# Antibody Fv mutants against a DUF1934 protein

The target is a DUF1934 domain-containing protein from Aerococcus christensenii.

Target sequence: MEVIKERVKIVGENQIRQDEEQEVIPFSSLGTIYIHEQAIFLTFEMEDASGKHDIRMKLAKDKQSAEIVRRNNMGKLKLPLVLGKDQTFTYALAGVGQLALQSRLNALEVEGDEGQGRVVCQYDLSDPYKKAIGKYQLELQYWREVV

Starting Fv (numbered sequentially along each chain, with H: and L: marking heavy and light residues and target residues unprefixed): VH: EVQLVESGGGLIQPGGSLRLSCAASGLDLDLDEVSWVRQAPGKGLEWVSVINQGGSTYYADSVKGRFTISRDNSKNTLYLQMNSLRAEDTAVYYCARRENGAESWGQGTLVTVSS VL: DIQMTQSPSSLSASVGDRVTITCQASQDIFDDLNWYQQKPGKAPKLLIYDADTLHTGVPSRFSGSGSGTDFTFTISSLQPEDIATYYCQQRLLNPETFGQGTRLEIK

Modelled complex:
């Protein structure tokens, strides 16, 4: 089974809505795309006021699910996303403990190949009692880096 | 409490067929992935098959074309249809719930393929 | 398919010893690796997921480390109840392959 692996430039934004506030966080990074018959993986780094974050996105080829992994100095978030279905997960935070949360994928758009493409991922987070935490839209484009 | 109970194992001749069942309680198979894993006597664990929430199925090369995974959400039950059975398919078959941060396994059901 | 190579195949150690088991993947699996304990006649039990995270209720003497292709499982002070066979499993891609197992015996 073959894996296509390419260096890519990634440009995108993360739109975050919590309570009545909205925040748009743009990012631009070099990364890697891994294309497998079952899933597409994008790995890249983003930086904000809290520091650097390593990101891996696993995007199922059937477009029914995704997984976002974010690693930073506070810990690792492994976010399961299944279209139209609540998923319970735990988030381990350094010095705090584990926090139980729920996620719900609302839309997943994945277009392109190893040369260029576009991803849109919309999801909600809530607490175990279904109280809304936020609504998120991650949108990015990537293209092969010519060196 | 999540429980997974396998059934349908037994003694069968080579070339025969069996259908294994995995009855689930305390979870909804429409919302979770459950897979089949087998273990031949005295040997290690071998991943066999999975069906995901979108209905896509995946198989180990050793069983591809002979085994079919399916589910019946009204009965909350996972199935493994095993055709063209061979001696090397002799194993305890487990169903296992794939869950972030926690897994549940059944007790296993023994399939023996022998003349 | 991703091949998982586990070492050693068997190991004998005394109560209180530090035990180390390694697992090597044939390709980068990030940290998508689980460790299982299996006692004779029982189903496997998850100990560690995502390479280094203890499953709920697992004693702190168990630990895991690694990322990419090289992973280590450690028992800091071996106890009599730790007699079992231990398996690694990659969880990145189907088929979610297991290592061949490490049988641990106590002297």
């Amino acid at each position: 089974m073959e894996v296509i692996k390419e260096r890519v430039k990634i440009v995108g934004e993360n739109q975050i809505r919590q309570d009545e506030e909205q925040e748009v966080i743009p990012f631009s990074s070099l990364g890697t795309i891994y294309i497998h018959e079952q899933a597409i993986f994008l790995t890249f780094e983003m930086e904000d006021a809290s520091g650097k974050h390593d990101i891996r996105m696993k995007l199922a080829k059937d477009k029914q699910s995704a997984e976002i992994v974010r690693r930073n100095n506070m810990g690792k978030l492994k976010l399961p996303l299944v279209l139209g279905k609540d998923q319970t997960f735990t988030y381990a935070l350094a010095g705090v403990g584990q926090l139980a949360l729920q996620s719900r994928l609302n839309a997943l758009e994945v277009e392109g190949d190893e040369g260029q493409g576009r991803v849109v991922c919309q999801y909600d987070l809530s607490d175990p009692y279904k109280k809304a935490i936020g609504k998120y839209q991650l949108e990015l484009q990537y293209w092969r880096e010519v060196v | 409490e999540v429980q997974l109970v396998e059934s349908g194992g037994g003694l069968i001749q080579p070339g025969g067929s069996l259908r294994l069942s995995c009855a689930a309680s305390g979870l909804d198979l429409d919302l979770d992935e459950v897979s089949w894993v087998r273990q031949a006597p005295g040997k290690g664990l071998e991943w066999v098959s999975v069906i995901n929430q979108g209905g896509s199925t995946y198989y180990a090369d050793s069983v591809k074309g002979r085994f079919t995974i399916s589910r019946d959400n009204s009965k909350n039950t996972l199935y493994l249809q095993m055709n063209s059975l061979r001696a090397e398919d002799t194993a305890v078959y487990y169903c296992a719930r794939r869950e972030n941060g926690a897994e549940s396994w059944g007790q296993g059901t023994l399939v023996t393929v022998s003349s | 398919d991703i091949q998982m190579t586990q070492s050693p195949s068997s190991l004998s150690a005394s109560v209180g010893d530090r035990v180390t088991i390694t697992c090597q993947a044939s390709q980068d699996i990030f940290d998508d690796l689980n460790w299982y304990q299996q006692k004779p006649g029982k189903a496997p039990k998850l100990l560690i997921y995502d390479a280094d995270t203890l499953h709920t209720g697992v004693p702190s003497r168990f630990s895991g480390s690694g990322s990419g292709t090289d992973f280590t499982f450690t028992i800091s002070s071996l106890q009599p109840e730790d007699i079992a066979t231990y398996y690694c499993q990659q969880r990145l891609l189907n088929p979610e392959t297991f290592g061949q197992g490490t049988r641990l015996e106590i002297k």

Every structure and binding outcome described here is computed rather than measured.

## 1. Positions H:103 and L:31

After E to D at position H:103 and D to E at position L:31, predicted binding is much stronger. Neither acid at H:103, in CDR-H3, makes steady target contact. In CDR-L1, L:D31 forms salt bridges with R71 and K76, whereas the longer L:E31 pairs only with R71. Elsewhere, L:L93 gains packing against Q38. These contacts do not explain so large a gain, and neither mutation can be credited alone. Both are carried forward.

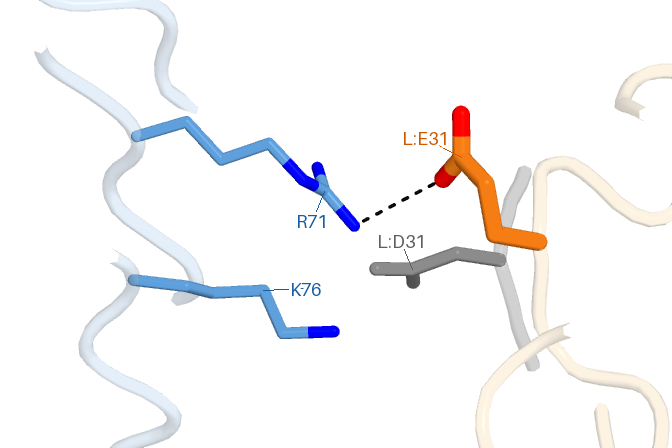
D to E at position L:31 with target R71 and K76, showing the old side chain in gray, the new one in orange and target residues in blue. Dashes in these pictures mark polar contacts in a single prediction; the text goes by what most predictions agree on, which may be fewer bonds.

## 2. Positions L:32 and L:50

Together, D to Y at position L:32 and D to P at position L:50 are expected to weaken the complex greatly. L:D32 in CDR-L1 forms salt bridges with R56 and K78, and L:D50 in CDR-L2 with K76 and K78. The mutant cannot be placed reliably on the target. Removing both acids from this basic patch is a plausible cause, although tyrosine's bulk or proline's backbone constraint may contribute.

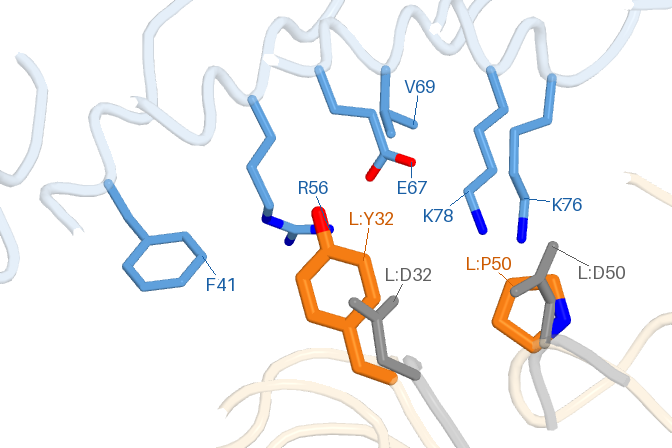
D to Y at position L:32 and D to P at position L:50, with target F41, R56, E67, V69, K76 and K78.

## 3. Positions H:52 and H:53

If N to R at position H:52 and Q to N at position H:53 were made, binding would probably stay about the same. In CDR-H2, H:N52 hydrogen-bonds to D62, while H:R52 finds no lasting partner. H:N53 keeps the packing of H:Q53 on V82, but trades a backbone hydrogen bond with K85 for packing there and a hydrogen bond to Q87.

Elsewhere, H:L31 gains a backbone hydrogen bond with T88 and H:E99 engages F89 and T90, while H:Y58 leaves Q38 and L:E31 leaves R71. Gains and losses appear to cancel, and the mutations are not kept.

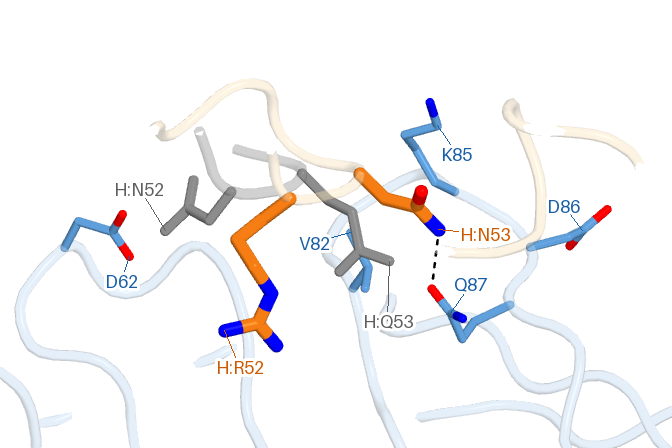
N to R at position H:52 and Q to N at position H:53, with target D62, V82, K85, D86 and Q87.

## 4. Position L:32

Judged against the best design so far, D to S at position L:32 confers diminished predicted binding. The short, neutral serine only grazes R56 and cannot replace the salt bridges to R56 and K78. L:E31 picks up R56, while H:S56 loses its hydrogen bond to D62. The aspartate's attraction to the basic residues seems to outweigh its closeness to the like-charged E67, and it stays.

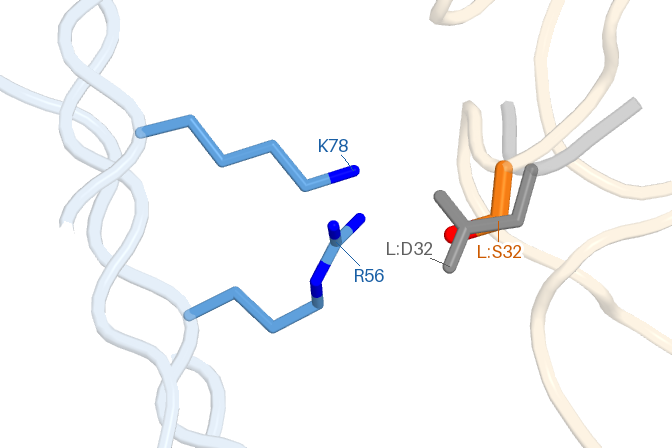
D to S at position L:32, with target R56 and K78.

## 5. Position L:92

Modelling L to F at position L:92 suggests far poorer binding. L:L92 in CDR-L3 packs against F41 and makes a backbone hydrogen bond with K58. Phenylalanine retains the packing but loses the bond. L:F30 also loses contact with F41, and H:Q53 loses its backbone hydrogen bond with K85. The ring may be too large for this spot, shifting the binder on the target.

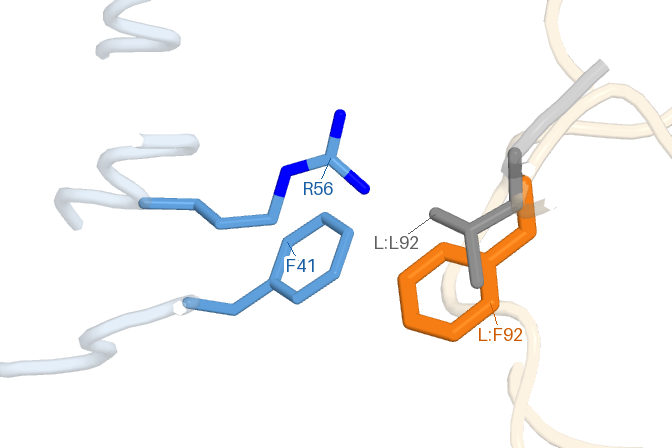
L to F at position L:92, with target F41 and R56.

## 6. Position L:92

Predicted binding after L to W at position L:92 is much weaker. Leucine's contacts with F41 and K58 give way to a complex with no dependable arrangement. As with phenylalanine, the likely difficulty is fitting an aromatic ring beside F41, so leucine remains.

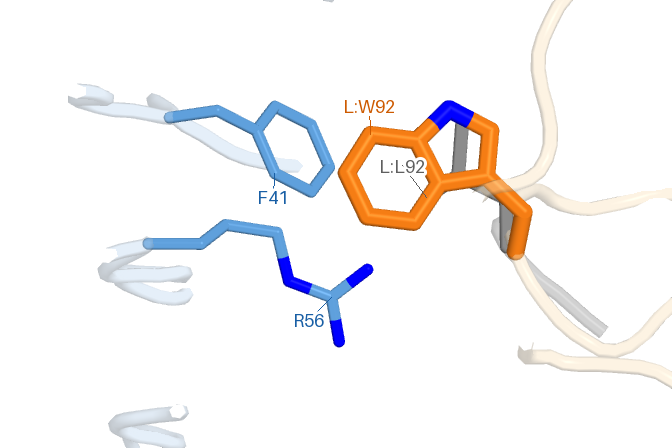
L to W at position L:92, with target F41 and R56.

## 7. Position L:93

The mutation L to N at position L:93 is expected to weaken the complex. This CDR-L3 leucine lies against H36, Q38 and F41. Asparagine packs against H36 and hydrogen-bonds to it, but no longer covers Q38 or F41. The new polar bond apparently does not repay the loss of broader nonpolar packing.

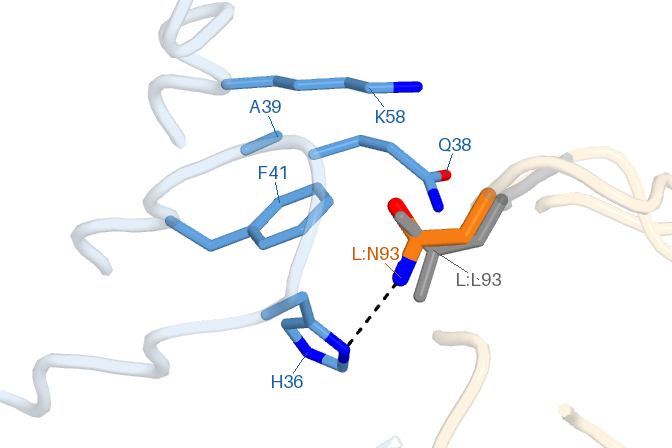
L to N at position L:93, with target H36, Q38, A39, F41 and K58.

## 8. Position L:93

If L to V at position L:93 were made, binding would probably be compromised. Valine preserves the packing on H36 and F41 but falls short of Q38. Taken with the asparagine mutant, this suggests that the position needs leucine's reach as well as its nonpolar character. Leucine is retained.

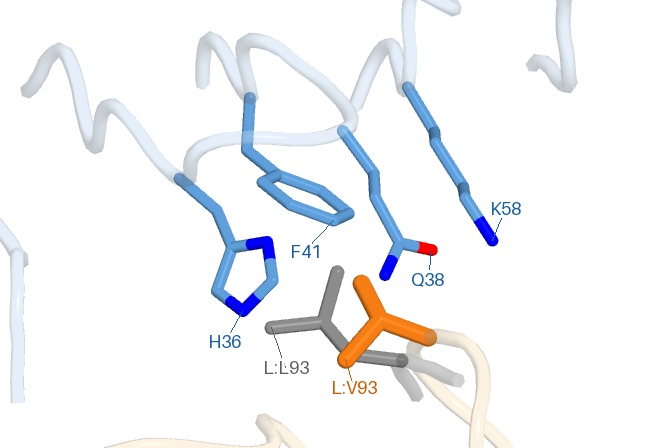
L to V at position L:93, with target H36, Q38, F41 and K58.

## 9. Positions H:52 and L:92

Relative to the best design so far, N to K at position H:52 with L to I at position L:92 confers diminished predicted binding. Lysine, like arginine before it, gives up the hydrogen bond to D62 without forming a steady salt bridge. Isoleucine keeps both the F41 packing and the backbone bond with K58. The visible loss is thus at H:52, but a cost from isoleucine's different branching cannot be excluded.

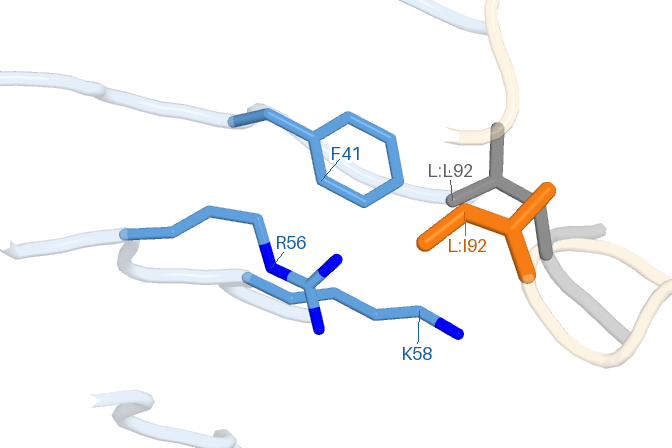
L to I at position L:92, with target F41, R56 and K58.

## 10. Positions H:52 and L:30

Modelling N to K at position H:52 with F to M at position L:30 suggests far poorer binding. In the best design so far, H:N52 bonds to D62, and the ring of L:F30 in CDR-L1 rests on Y34, F41, T43 and R56 in the target's strands. The mutant has no reliable binding position. Flexible methionine may replace a flat ring poorly, though its effect is not separable from the lysine's.

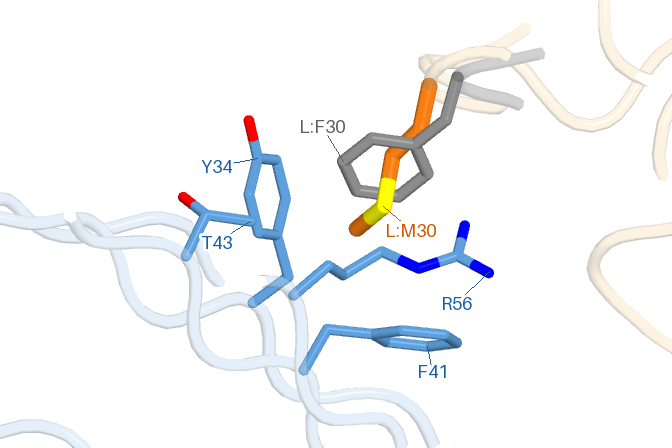
F to M at position L:30, with target Y34, F41, T43 and R56.

## 11. Position H:54

Predicted binding after G to A at position H:54 is stronger. The CDR-H2 glycine hardly reaches Q64 in a target loop, whereas alanine's methyl group packs against it. The gain comes despite loss of the hydrogen bond from H:S56 to D62, and may reflect a small gap being filled or a less flexible loop. This mutant becomes the best design so far.

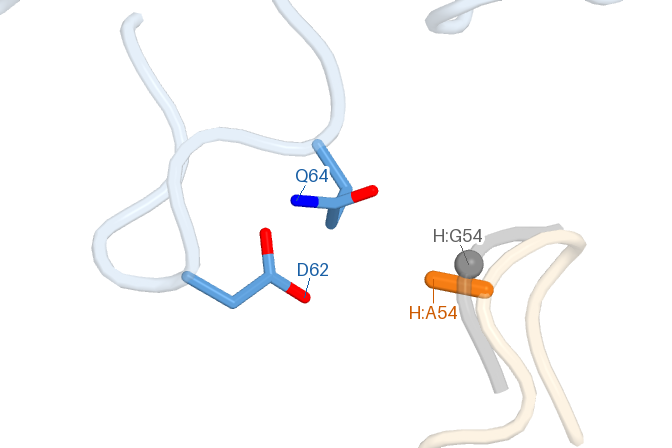
G to A at position H:54, with target D62 and Q64.

## 12. Position L:30

The mutation F to V at position L:30 is expected to weaken the complex greatly. With phenylalanine's packing on Y34, F41, T43 and R56 removed, the prediction yields no trustworthy placement. Valine is hydrophobic but probably too small to span this surface. Because it is the only mutation, the result points directly to the importance of L:F30.

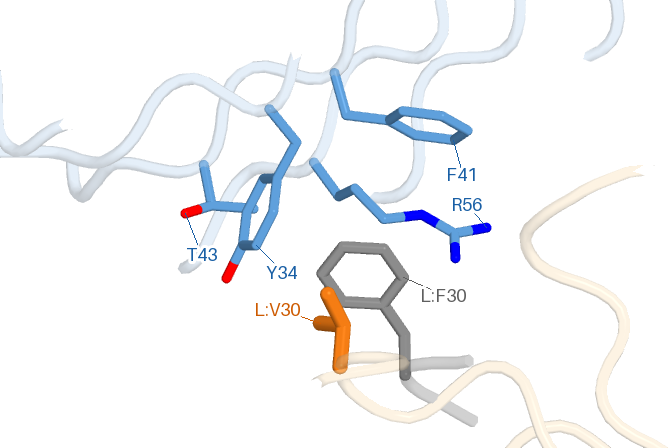
F to V at position L:30, with target Y34, F41, T43 and R56.

## 13. Positions H:31 and H:100

If L to F at position H:31 and N to Y at position H:100 were made, binding would probably be severely compromised. H:L31 in CDR-H1 only brushes D86 and Q87, and H:N100 in CDR-H3 only brushes K78. The new rings pack against D86 and K78, respectively, so added contact is not necessarily useful. They may crowd or bury charged groups, including the lysine that pairs with L:D32 and L:D50, but neither mutation is isolated.

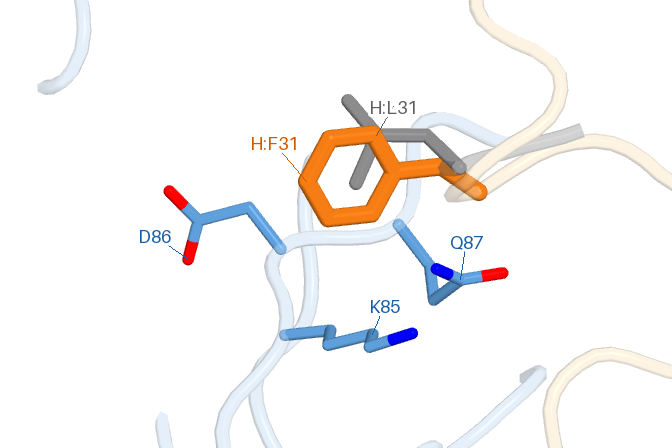
L to F at position H:31, with target K85, D86 and Q87.

## 14. Positions L:30 and L:91

Compared with the best design so far, F to P at position L:30 with R to S at position L:91 confers greatly diminished predicted binding. No reliable complex emerges. Proline removes the ring that covers Y34, F41, T43 and R56, consistent with the other replacements of L:F30. L:R91 in CDR-L3 has no steady target contact, though it could support the loops indirectly.

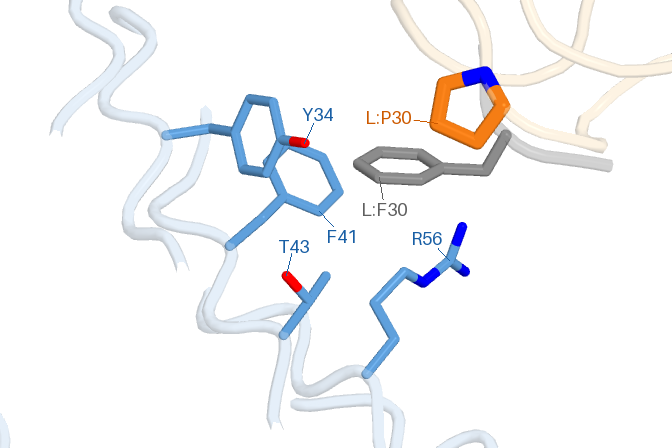
F to P at position L:30, with the mutant laid onto the earlier design's pose beside target Y34, F41, T43 and R56.

## 15. Position H:31

Modelling L to S at position H:31 suggests better binding. Where leucine makes only glancing contact with D86 and Q87, the serine mutant forms a backbone hydrogen bond with Q87. A small polar side chain may let the backbone settle against this polar stretch, which also fits the poor result for the mutant containing H:F31. The mutation is kept.

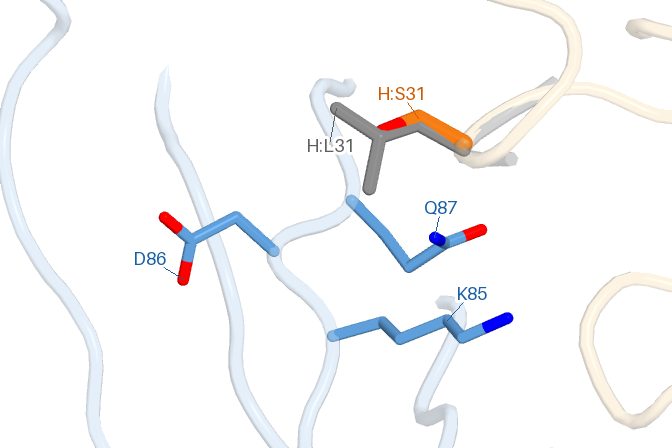
L to S at position H:31, with target K85, D86 and Q87.

## The resulting design

Mutant 15 is the best overall, with a confidently modelled interface and much stronger predicted binding than the start. It carries L to S at position H:31, G to A at position H:54, E to D at position H:103 and D to E at position L:31.

Final sequence: VH: EVQLVESGGGLIQPGGSLRLSCAASGLDLDSDEVSWVRQAPGKGLEWVSVINQAGSTYYADSVKGRFTISRDNSKNTLYLQMNSLRAEDTAVYYCARRENGADSWGQGTLVTVSS VL: DIQMTQSPSSLSASVGDRVTITCQASQDIFEDLNWYQQKPGKAPKLLIYDADTLHTGVPSRFSGSGSGTDFTFTISSLQPEDIATYYCQQRLLNPETFGQGTRLEIK

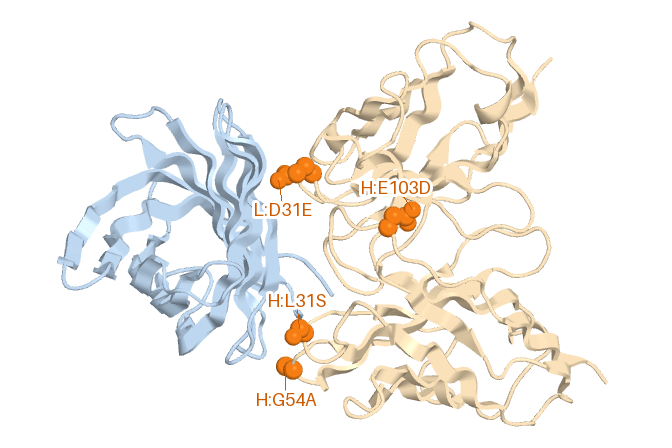
The whole final complex, with the target in pale blue, the binder in pale orange and side chains that differ from the start as orange spheres.

## What the target wants from a binder

The predictions favor close nonpolar packing around F41: phenylalanine at L:30, and leucines at L:92 and L:93 that maintain the backbone bond with K58 and the reach to H36 and Q38. Beside this, the basic patch of R56, K76 and K78 favors acids. L:D32 has the most direct support, accompanied by L:D50 and L:E31, which pairs with K76 in the final model.

On the heavy chain, the predictions favor small residues, with serine at H:31 near Q87 and alanine at H:54 against Q64. Polar contacts complete this side, including H:D30 with K85, H:Q53 with K85 and Q87, and H:S56 again with D62.

The predictions argue against replacing the ring at L:30, neutralizing L:32, placing aromatics at L:92, shortening L:93 or adding rings at H:31 and H:100 together. Basic residues at H:52, tested only alongside other mutations, show no predicted benefit despite the nearby D62.